# Changing a minibinder against baseplate assembly protein W

The target is baseplate assembly protein W from Spartinivicinus: MKTGTQANTGKTVSGIPYLQQRIQDALNTPLGSLVGHRDYGSRVYEIIDRNINPGFYMQVYIRLAEALNNPVNGLDDVKLKEMQLTCVENHQIEITCRFILLENGEPITMEGIIIEQ

The starting binder has this sequence: SNIRERMARLSREEKEQLAFLIEIIKYAEAMIKAFERLARAGKDPEKNREMAELYSELRDSHARQVERLLQ

Computed backbone of the complex, before any changes:
Amino acid sequence: MKTGTQANTGKTVSGIPYLQQRIQDALNTPLGSLVGHRDYGSRVYEIIDRNINPGFYMQVYIRLAEALNNPVNGLDDVKLKEMQLTCVENHQIEITCRFILLENGEPITMEGIIIEQ
Amino acid sequence: SNIRERMARLSREEKEQLAFLIEIIKYAEAMIKAFERLARAGKDPEKNREMAELYSELRDSHARQVERLLQ
């Protein structure tokens, strides 16, 4: 299981909380915005429409899948099985994702993934 | 299994969910065809095949959700 440093506490984190932090960081980082690492992040920032409809759902899903498949993001721990939009407000999208953990094939559910714009 | 019998028993919410899922699948299928067409035409073929694969995964995921709903 990968490890790192939690930004708000400075503590070493691992396991599912660290995976959720990494997913959230990638989704919240616009592609091209990090100097020196312009291929890190996601295209979620491109979504303009805030109305929940099939097109909006599709835009979020595809951009999530792209971010997970982008090797620069370092999210090869999991395979996406399902995504649900659980809350959409003016400046936040909340999703719940079902993943398979690739190291052992275990299903996991990750709730409360927040994408801010 | 008896899909016709299950469809007759769907609640209003389940019928709305089914319609949503089918709309996602139809959109995904249209996008798959578009990206495959671009790849066959030689337009950035590796990237366009990757996009077609992403939409294929989306289609398959939602097809499984339809299967579960009609189970």
């Amino acid at each position: 299981m990968k490890t790192g440093t939690q930004a708000n506490t400075g503590k070493t984190v691992s396991g599912i909380p660290y995976l959720q932090q990494r997913i959230q960081d990638a989704l919240n980082t616009p592609l091209g915005s990090l100097v020196g690492h312009r291929d890190y992040g996601s295209r979620v920032y491109e979504i303009i429409d805030r109305n929940i409809n099939p097109g909006f759902y599709m835009q979020v899903y595809i951009r999530l899948a792209e971010a997970l498949n982008n090797p620069v993001n370092g999210l090869d721990d999991v395979k996406l099985k399902e995504m649900q939009l659980t809350c959409v407000e003016n400046h936040q999208i909340e999703i719940t994702c079902r993943f398979i953990l690739l190291e052992n094939g275990e299903p996991i559910t990750m709730e409360g993934i927040i994408i801010e714009q | 299994s008896n899909i016709r019998e299950r469809m007759a028993r769907l609640s209003r919410e389940e019928k709305e969910q089914l319609a949503f899922l089918i709309e996602i699948i139809k959109y995904a299928e249209a996008m798959i065809k578009a990206f495959e067409r671009l790849a066959r035409a030689g337009k950035d073929p590796e990237k366009n095949r990757e996009m077609a694969e992403l939409y294929s995964e989306l289609r398959d995921s939602h097809a499984r959700q339809v299967e579960r709903l009609l189970q």

All structures and outcomes here are computed, not measured, with each effect judged by comparing predicted interfaces.

1. The first mutant changes Glu23 to Ser in the binder's second helix. The starting design has no reliably predicted position on the target, so the glutamate has no assignable contacts. The change is predicted to be deleterious. The shorter, uncharged side chain leaves the pose unresolved, and the starting design remains the parent.

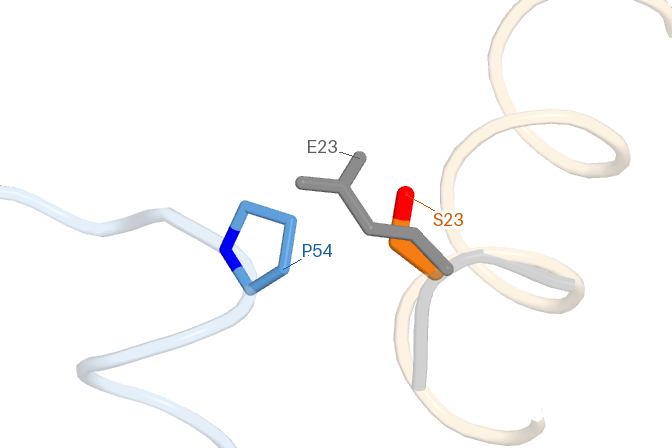
Glu23 to Ser near target Pro54, with the old side chain in gray, the new one in orange and target residues in blue. Throughout, dashed lines are the polar contacts of just the one model drawn; the text counts only contacts that most of the models share.

2. This mutant combines Glu23 to Lys with two changes in the third helix, Leu58 to Lys and Gln65 to Gly. None of the old residues has a known partner. The modelled interaction gets weaker, and the pose is still uncertain. Glycine tends to destabilize helices, which may contribute, but the three effects cannot be separated.

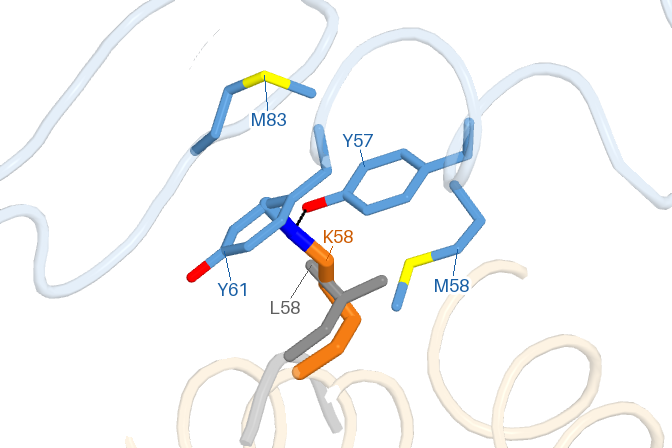
Leu58 to Lys, with the old binder laid onto the new pose, near target Tyr57, Met58, Tyr61 and Met83.

3. Binder Gln65, still without defined contacts, now changes alone, to Leu. The mutant underperforms in silico. Swapping an amide for a hydrophobic group does not settle the binder on the target, and there are no contacts to explain the drop.

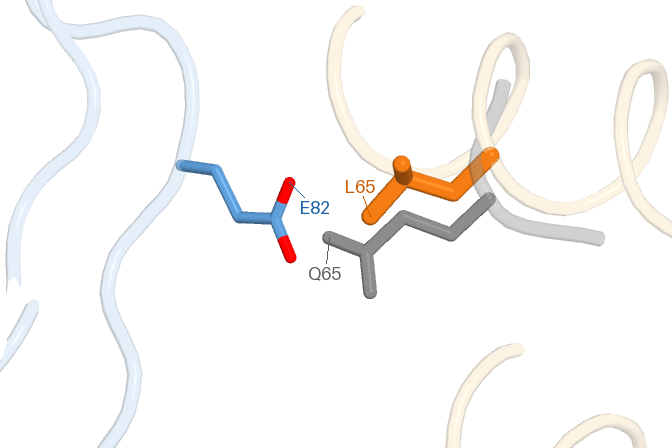
Gln65 to Leu beside target Glu82.

4. Next come Met31 to Lys in the second helix and Glu50 to Phe in the third, neither with established contacts in the parent. Predicted affinity is much higher, and a confident pose appears. Phe50 lies against target Glu66 and Asn69, while Lys31 has no consistent partner. The ring plausibly adds packing surface and removes an acid that would repel Glu66, though neither change is tested alone. This mutant becomes the parent.

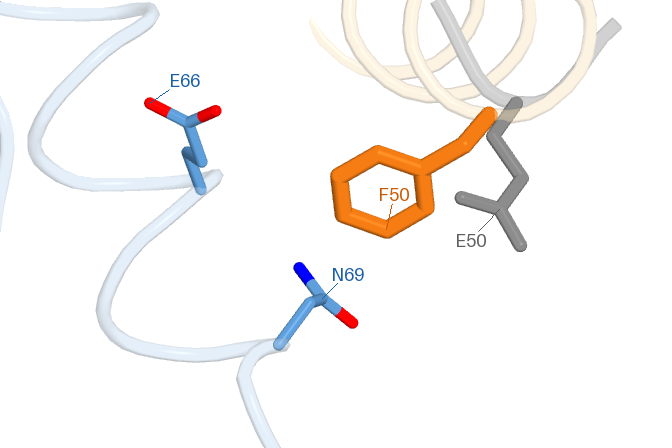
Glu50 to Phe with target Glu66 and Asn69.

5. The binder takes Ala28 to Ile and Tyr55 to Phe. Ala28, in the second helix, makes no lasting contact with the target, whereas Tyr55, in the third, rests on target Ile62. The pair is predicted to be severely damaging, and the pose becomes uncertain. Isoleucine may crowd the binder's own helices, or the tyrosine hydroxyl may matter in a way the contacts do not show.

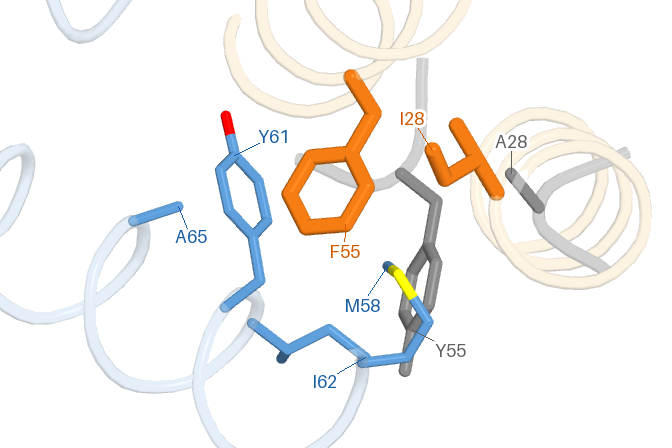
Tyr55 to Phe and Ala28 to Ile near target Met58, Tyr61, Ile62 and Ala65.

6. Here the changes are Ile24 to Val, Leu58 to Tyr and Arg68 to Tyr. In the parent, Ile24 nestles against target Pro54, Tyr57 and Met58, Leu58 meets target Tyr61, and Arg68 forms a salt bridge with target Glu82. The modelled interaction gets far weaker, with no dependable pose. Two hydrophobic contacts are reshaped and a charge pair is removed, so any of the three could be responsible.

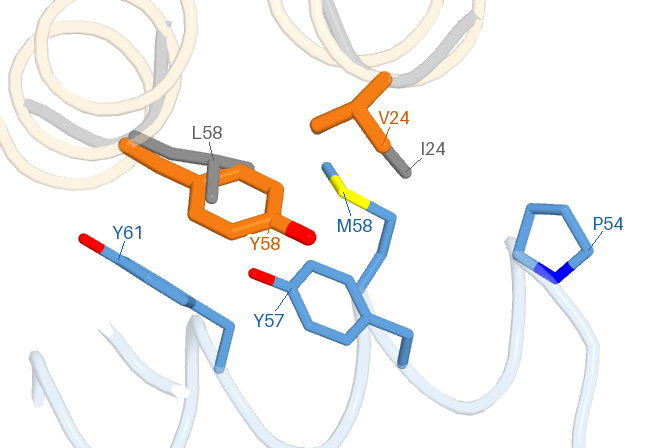
Leu58 to Tyr and Ile24 to Val, laid onto the parent's pose, with target Pro54, Tyr57, Met58 and Tyr61.

7. Ile24 to Leu is a single change at the binder residue touching target Pro54, Tyr57 and Met58. It is predicted to be strongly deleterious, and the binder no longer docks with confidence. Leucine has the same size as isoleucine but branches one carbon farther out, which suggests that this patch on the target's helix selects for shape as well as hydrophobicity.

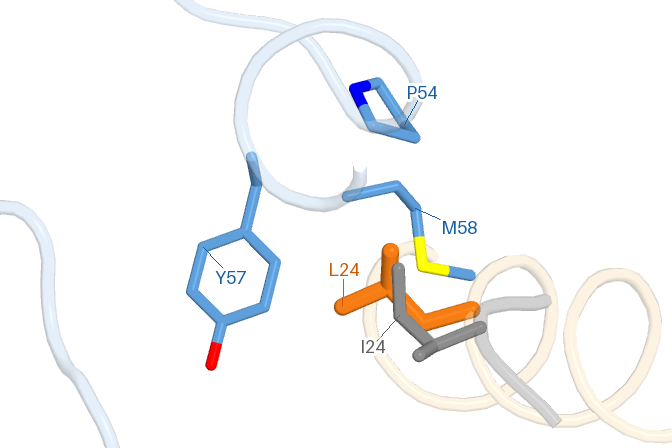
Ile24 to Leu against target Pro54, Tyr57 and Met58.

8. This mutant carries Leu38 to Arg in the second helix, plus Lys47 to Arg and Glu57 to Asp in the third. Leu38 and Lys47 have no regular target contacts, and Glu57 only grazes target Tyr61, Asn69 and Lys79. The combination is predicted to be beneficial and becomes the parent. Asp57 makes a salt bridge with target Lys79, and Arg47 makes one with target Glu66, although it also approaches the like-charged target Arg43. Arg38 gains no steady partner. The two new charge pairs are the likely reason, but their shares are unknown.

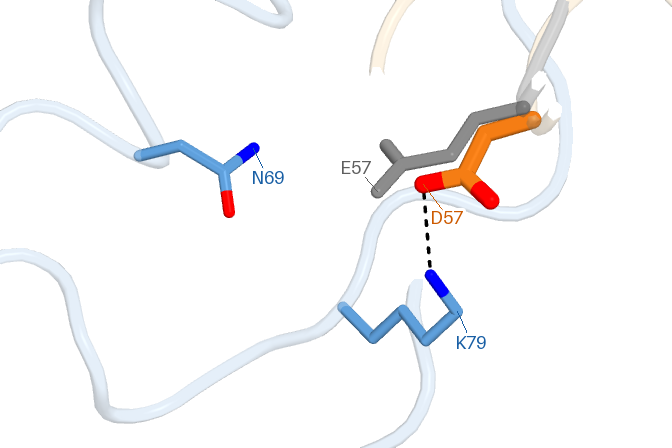
Glu57 to Asp with target Asn69 and Lys79.

9. The binder's Asp57, paired with Lys79 on a target strand, changes to Ile. Predicted affinity is far lower, and the docking becomes unreliable. Isoleucine offers the lysine no countercharge. Both glutamate and aspartate have supported a confident pose here, so the site probably prefers an acid, even when the contact is light.

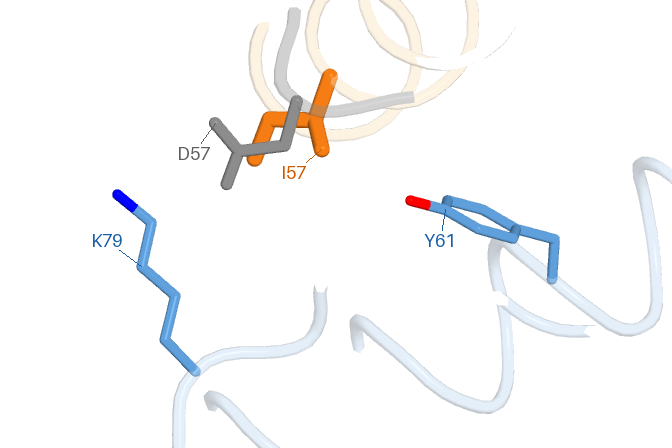
Asp57 to Ile near target Tyr61 and Lys79.

10. Leu54 to Met alters a third-helix binder residue that sits against target Ile62, Ala65, Glu66 and Asn69. The mutant underperforms badly in silico and has no well-defined pose. Methionine is also hydrophobic, but it is longer, unbranched and more flexible, so it may fill this stretch of the target's helix less snugly.

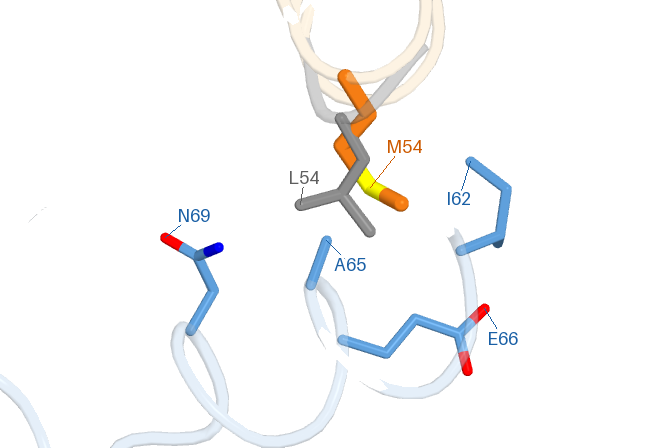
Leu54 to Met with target Ile62, Ala65, Glu66 and Asn69.

11. Three binder residues change together: Glu23 to Tyr, Tyr55 to Leu and Leu58 to Ser. The originals lean on target Pro54, Ile62 and Tyr61, respectively. The set is predicted to be highly damaging, leaving the binder's placement in doubt. Shrinking the side chains at 55 and 58 probably strips away hydrophobic packing, although the new ring at 23 could also interfere.

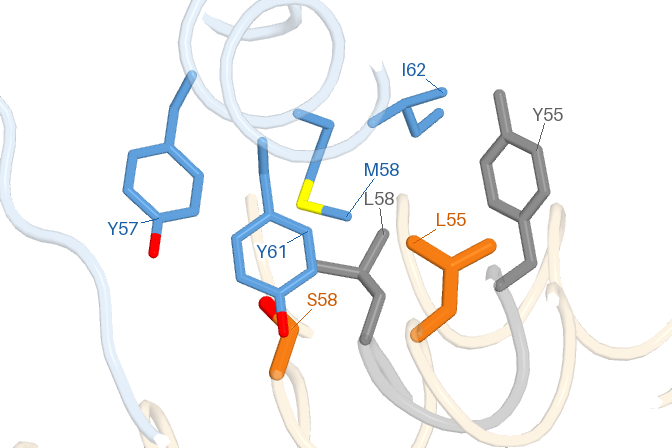
Leu58 to Ser and Tyr55 to Leu near target Tyr57, Met58, Tyr61 and Ile62.

12. In the binder's second helix, Phe20 covers target Pro54 and Tyr57, and this mutant changes Phe20 to Met. The modelled interaction gets much weaker, and no trustworthy pose remains. Aromatic rings fit well against both proline and tyrosine, and a flexible chain likely cannot supply the same broad, flat face.

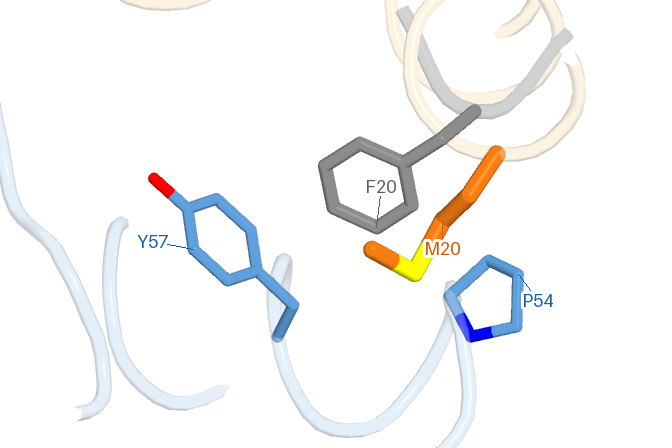
Phe20 to Met beside target Pro54 and Tyr57.

13. Leu58 to Ile moves the branch point of the binder side chain that contacts target Tyr61. Predicted affinity falls sharply. Ile58 still touches Tyr61 and also reaches target Met58, but farther along the helix, binder Leu54 loses target Glu66, and binder Arg47 leaves both Glu66 and Arg43. Branching next to the backbone may nudge the third helix out of position, so a contact gained locally comes with losses elsewhere.

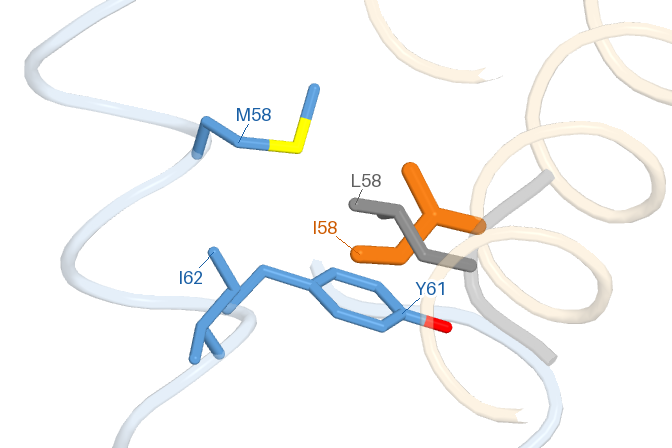
Leu58 to Ile with target Met58, Tyr61 and Ile62.

14. Phe50 to Tyr adds a hydroxyl to the binder ring lying on target Glu66 and Asn69. This is predicted to be very deleterious. Tyr50 keeps only Asn69, the salt bridge from binder Arg47 to Glu66 disappears, and binder Leu54 comes away from target Ala65. The hydroxyl may force the ring to shift and disturb its neighbors, so aromatic character alone seems insufficient.

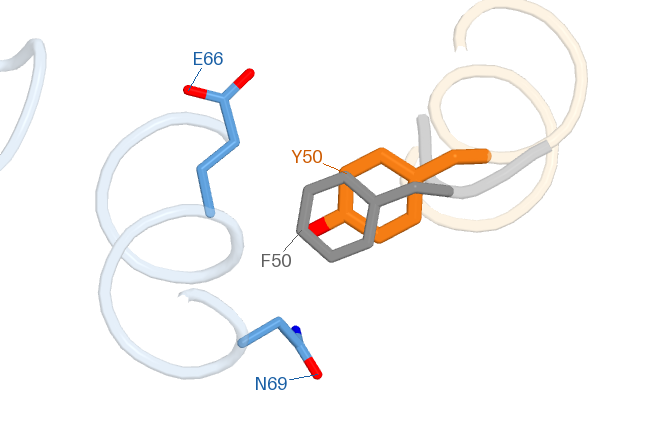
Phe50 to Tyr beside target Glu66 and Asn69.

15. This mutant pairs Leu58 to Tyr with Ser61 to Ile. In the parent, Leu58 presses on target Tyr61, and Ser61 hydrogen-bonds to the backbone of Lys81 in a target strand. It underperforms by a wide margin in silico and cannot be placed with confidence. An isoleucine side chain cannot make that hydrogen bond, and tyrosine may be too bulky at 58. Either could account for the result.

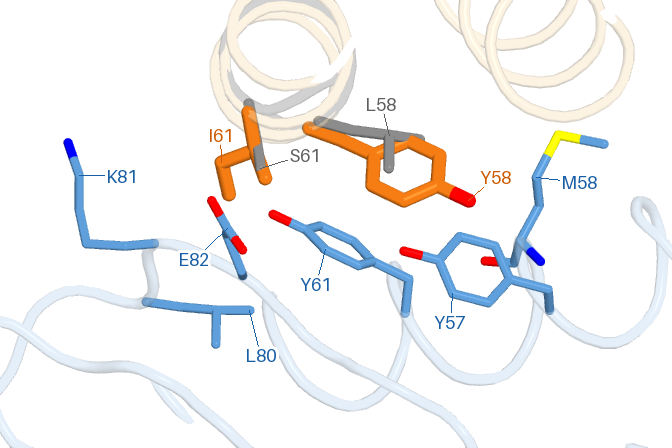
Leu58 to Tyr and Ser61 to Ile, laid onto the parent's pose, near target Tyr57, Met58, Tyr61, Leu80, Lys81 and Glu82.

16. The third helix takes Arg47 to Lys, Met51 to Phe and Arg68 to Ile. Arg47 pairs with target Glu66 near target Arg43, Met51 brushes those same two residues, and Arg68 pairs with target Glu82. Predicted affinity is much lower, and the pose is unresolved. An earlier parent docked with Lys47, so the bulkier ring at 51 or the missing charge at 68 may matter more, though none is isolated.

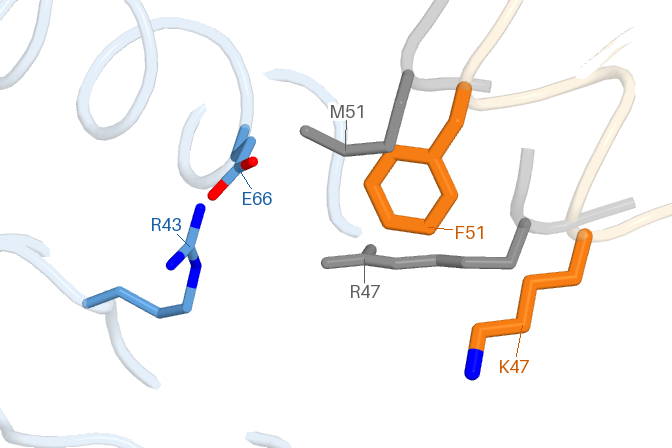
Met51 to Phe and Arg47 to Lys with target Arg43 and Glu66.

17. The changes are Phe20 to His, Ile24 to Trp and Arg68 to Asn. Phe20 and Ile24 share target Pro54 and Tyr57, with Ile24 also on target Met58, while Arg68 bridges to target Glu82. Together they are predicted to be severely damaging, and confidence in the pose is lost. A more polar ring, a much larger side chain and a lost salt bridge are all plausible causes.

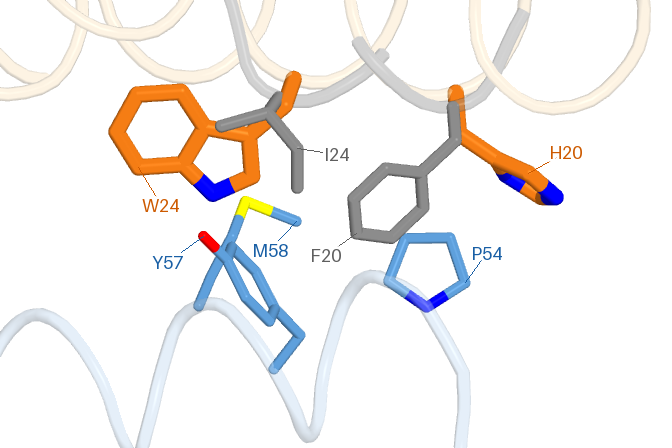
Ile24 to Trp and Phe20 to His, laid onto the parent's pose, with target Pro54, Tyr57 and Met58.

18. Tyr27 to Asn changes a second-helix binder residue that rests on target Met58 and hydrogen-bonds to target Gln59. The modelled interaction gets much stronger, and the change is kept. Asn27 retains the Met58 contact but gives up the hydrogen bond, so its own contacts do not explain the gain. The smaller side chain may let the helices settle differently, since binder Tyr55 and Leu58 now both touch target Met58 too.

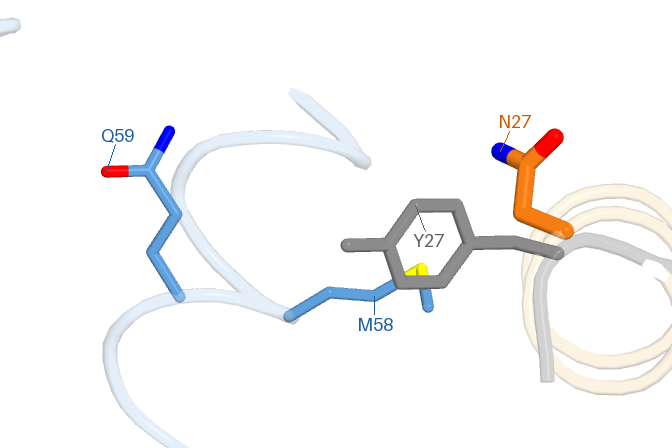
Tyr27 to Asn near target Met58 and Gln59.

The best design overall is mutant 18, which far outperforms the start in silico and has a confidently predicted interface. It carries Tyr27 to Asn, Met31 to Lys, Leu38 to Arg, Lys47 to Arg, Glu50 to Phe and Glu57 to Asp.

Its sequence is: SNIRERMARLSREEKEQLAFLIEIIKNAEAKIKAFERRARAGKDPERNRFMAELYSDLRDSHARQVERLLQ

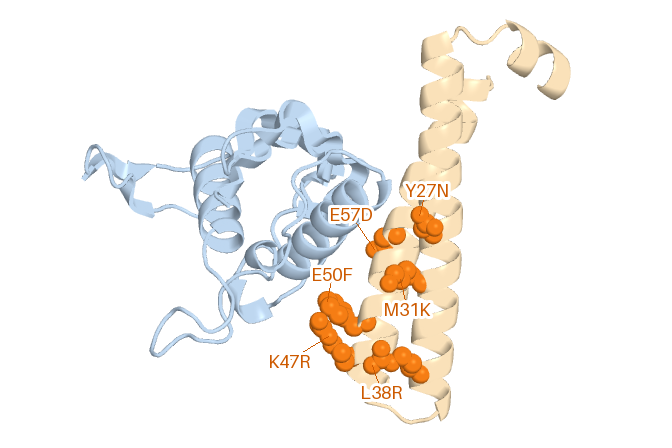
The final complex, with the target in pale blue, the binder in pale orange and side chains that differ from the start as orange spheres.

The predictions favor closely fitted side chains along the target's helix from Pro54 to Asn69. From the binder's second helix, that means aromatic Phe20 and branched Ile24 on target Pro54 and Tyr57, and a compact asparagine at 27, rather than tyrosine, on target Met58. From the third helix, it means Phe50 on target Glu66 and Asn69, Leu54 on target Ala65 and Glu66, and Leu58 on target Met58, Tyr61 and Ile62. Binder Tyr55 adds packing on target Met58 and Ile62, while binder His62, never varied, contacts target Tyr57 and Tyr61 and hydrogen-bonds to the former.

Around this patch, the predictions favor complementary polar groups, most clearly an acid at binder position 57 for target Lys79. Binder Arg47 and Arg68 pair with target Glu66 and Glu82, and the small hydroxyl side chain of binder Ser61 reaches the backbone of target Lys81, though these three were only changed in combinations. Some like-charge neighbors appear tolerated, as binder Arg47, Arg64 and Arg68 sit near target Arg43, Lys81 and Arg98, respectively.

The predictions argue against removing the acid at 57, and against assuming that similar side chains are interchangeable. Phe20 to Met, Ile24 to Leu, Phe50 to Tyr, Leu54 to Met and Leu58 to Ile all look mild, yet each alone sharply lowers predicted affinity.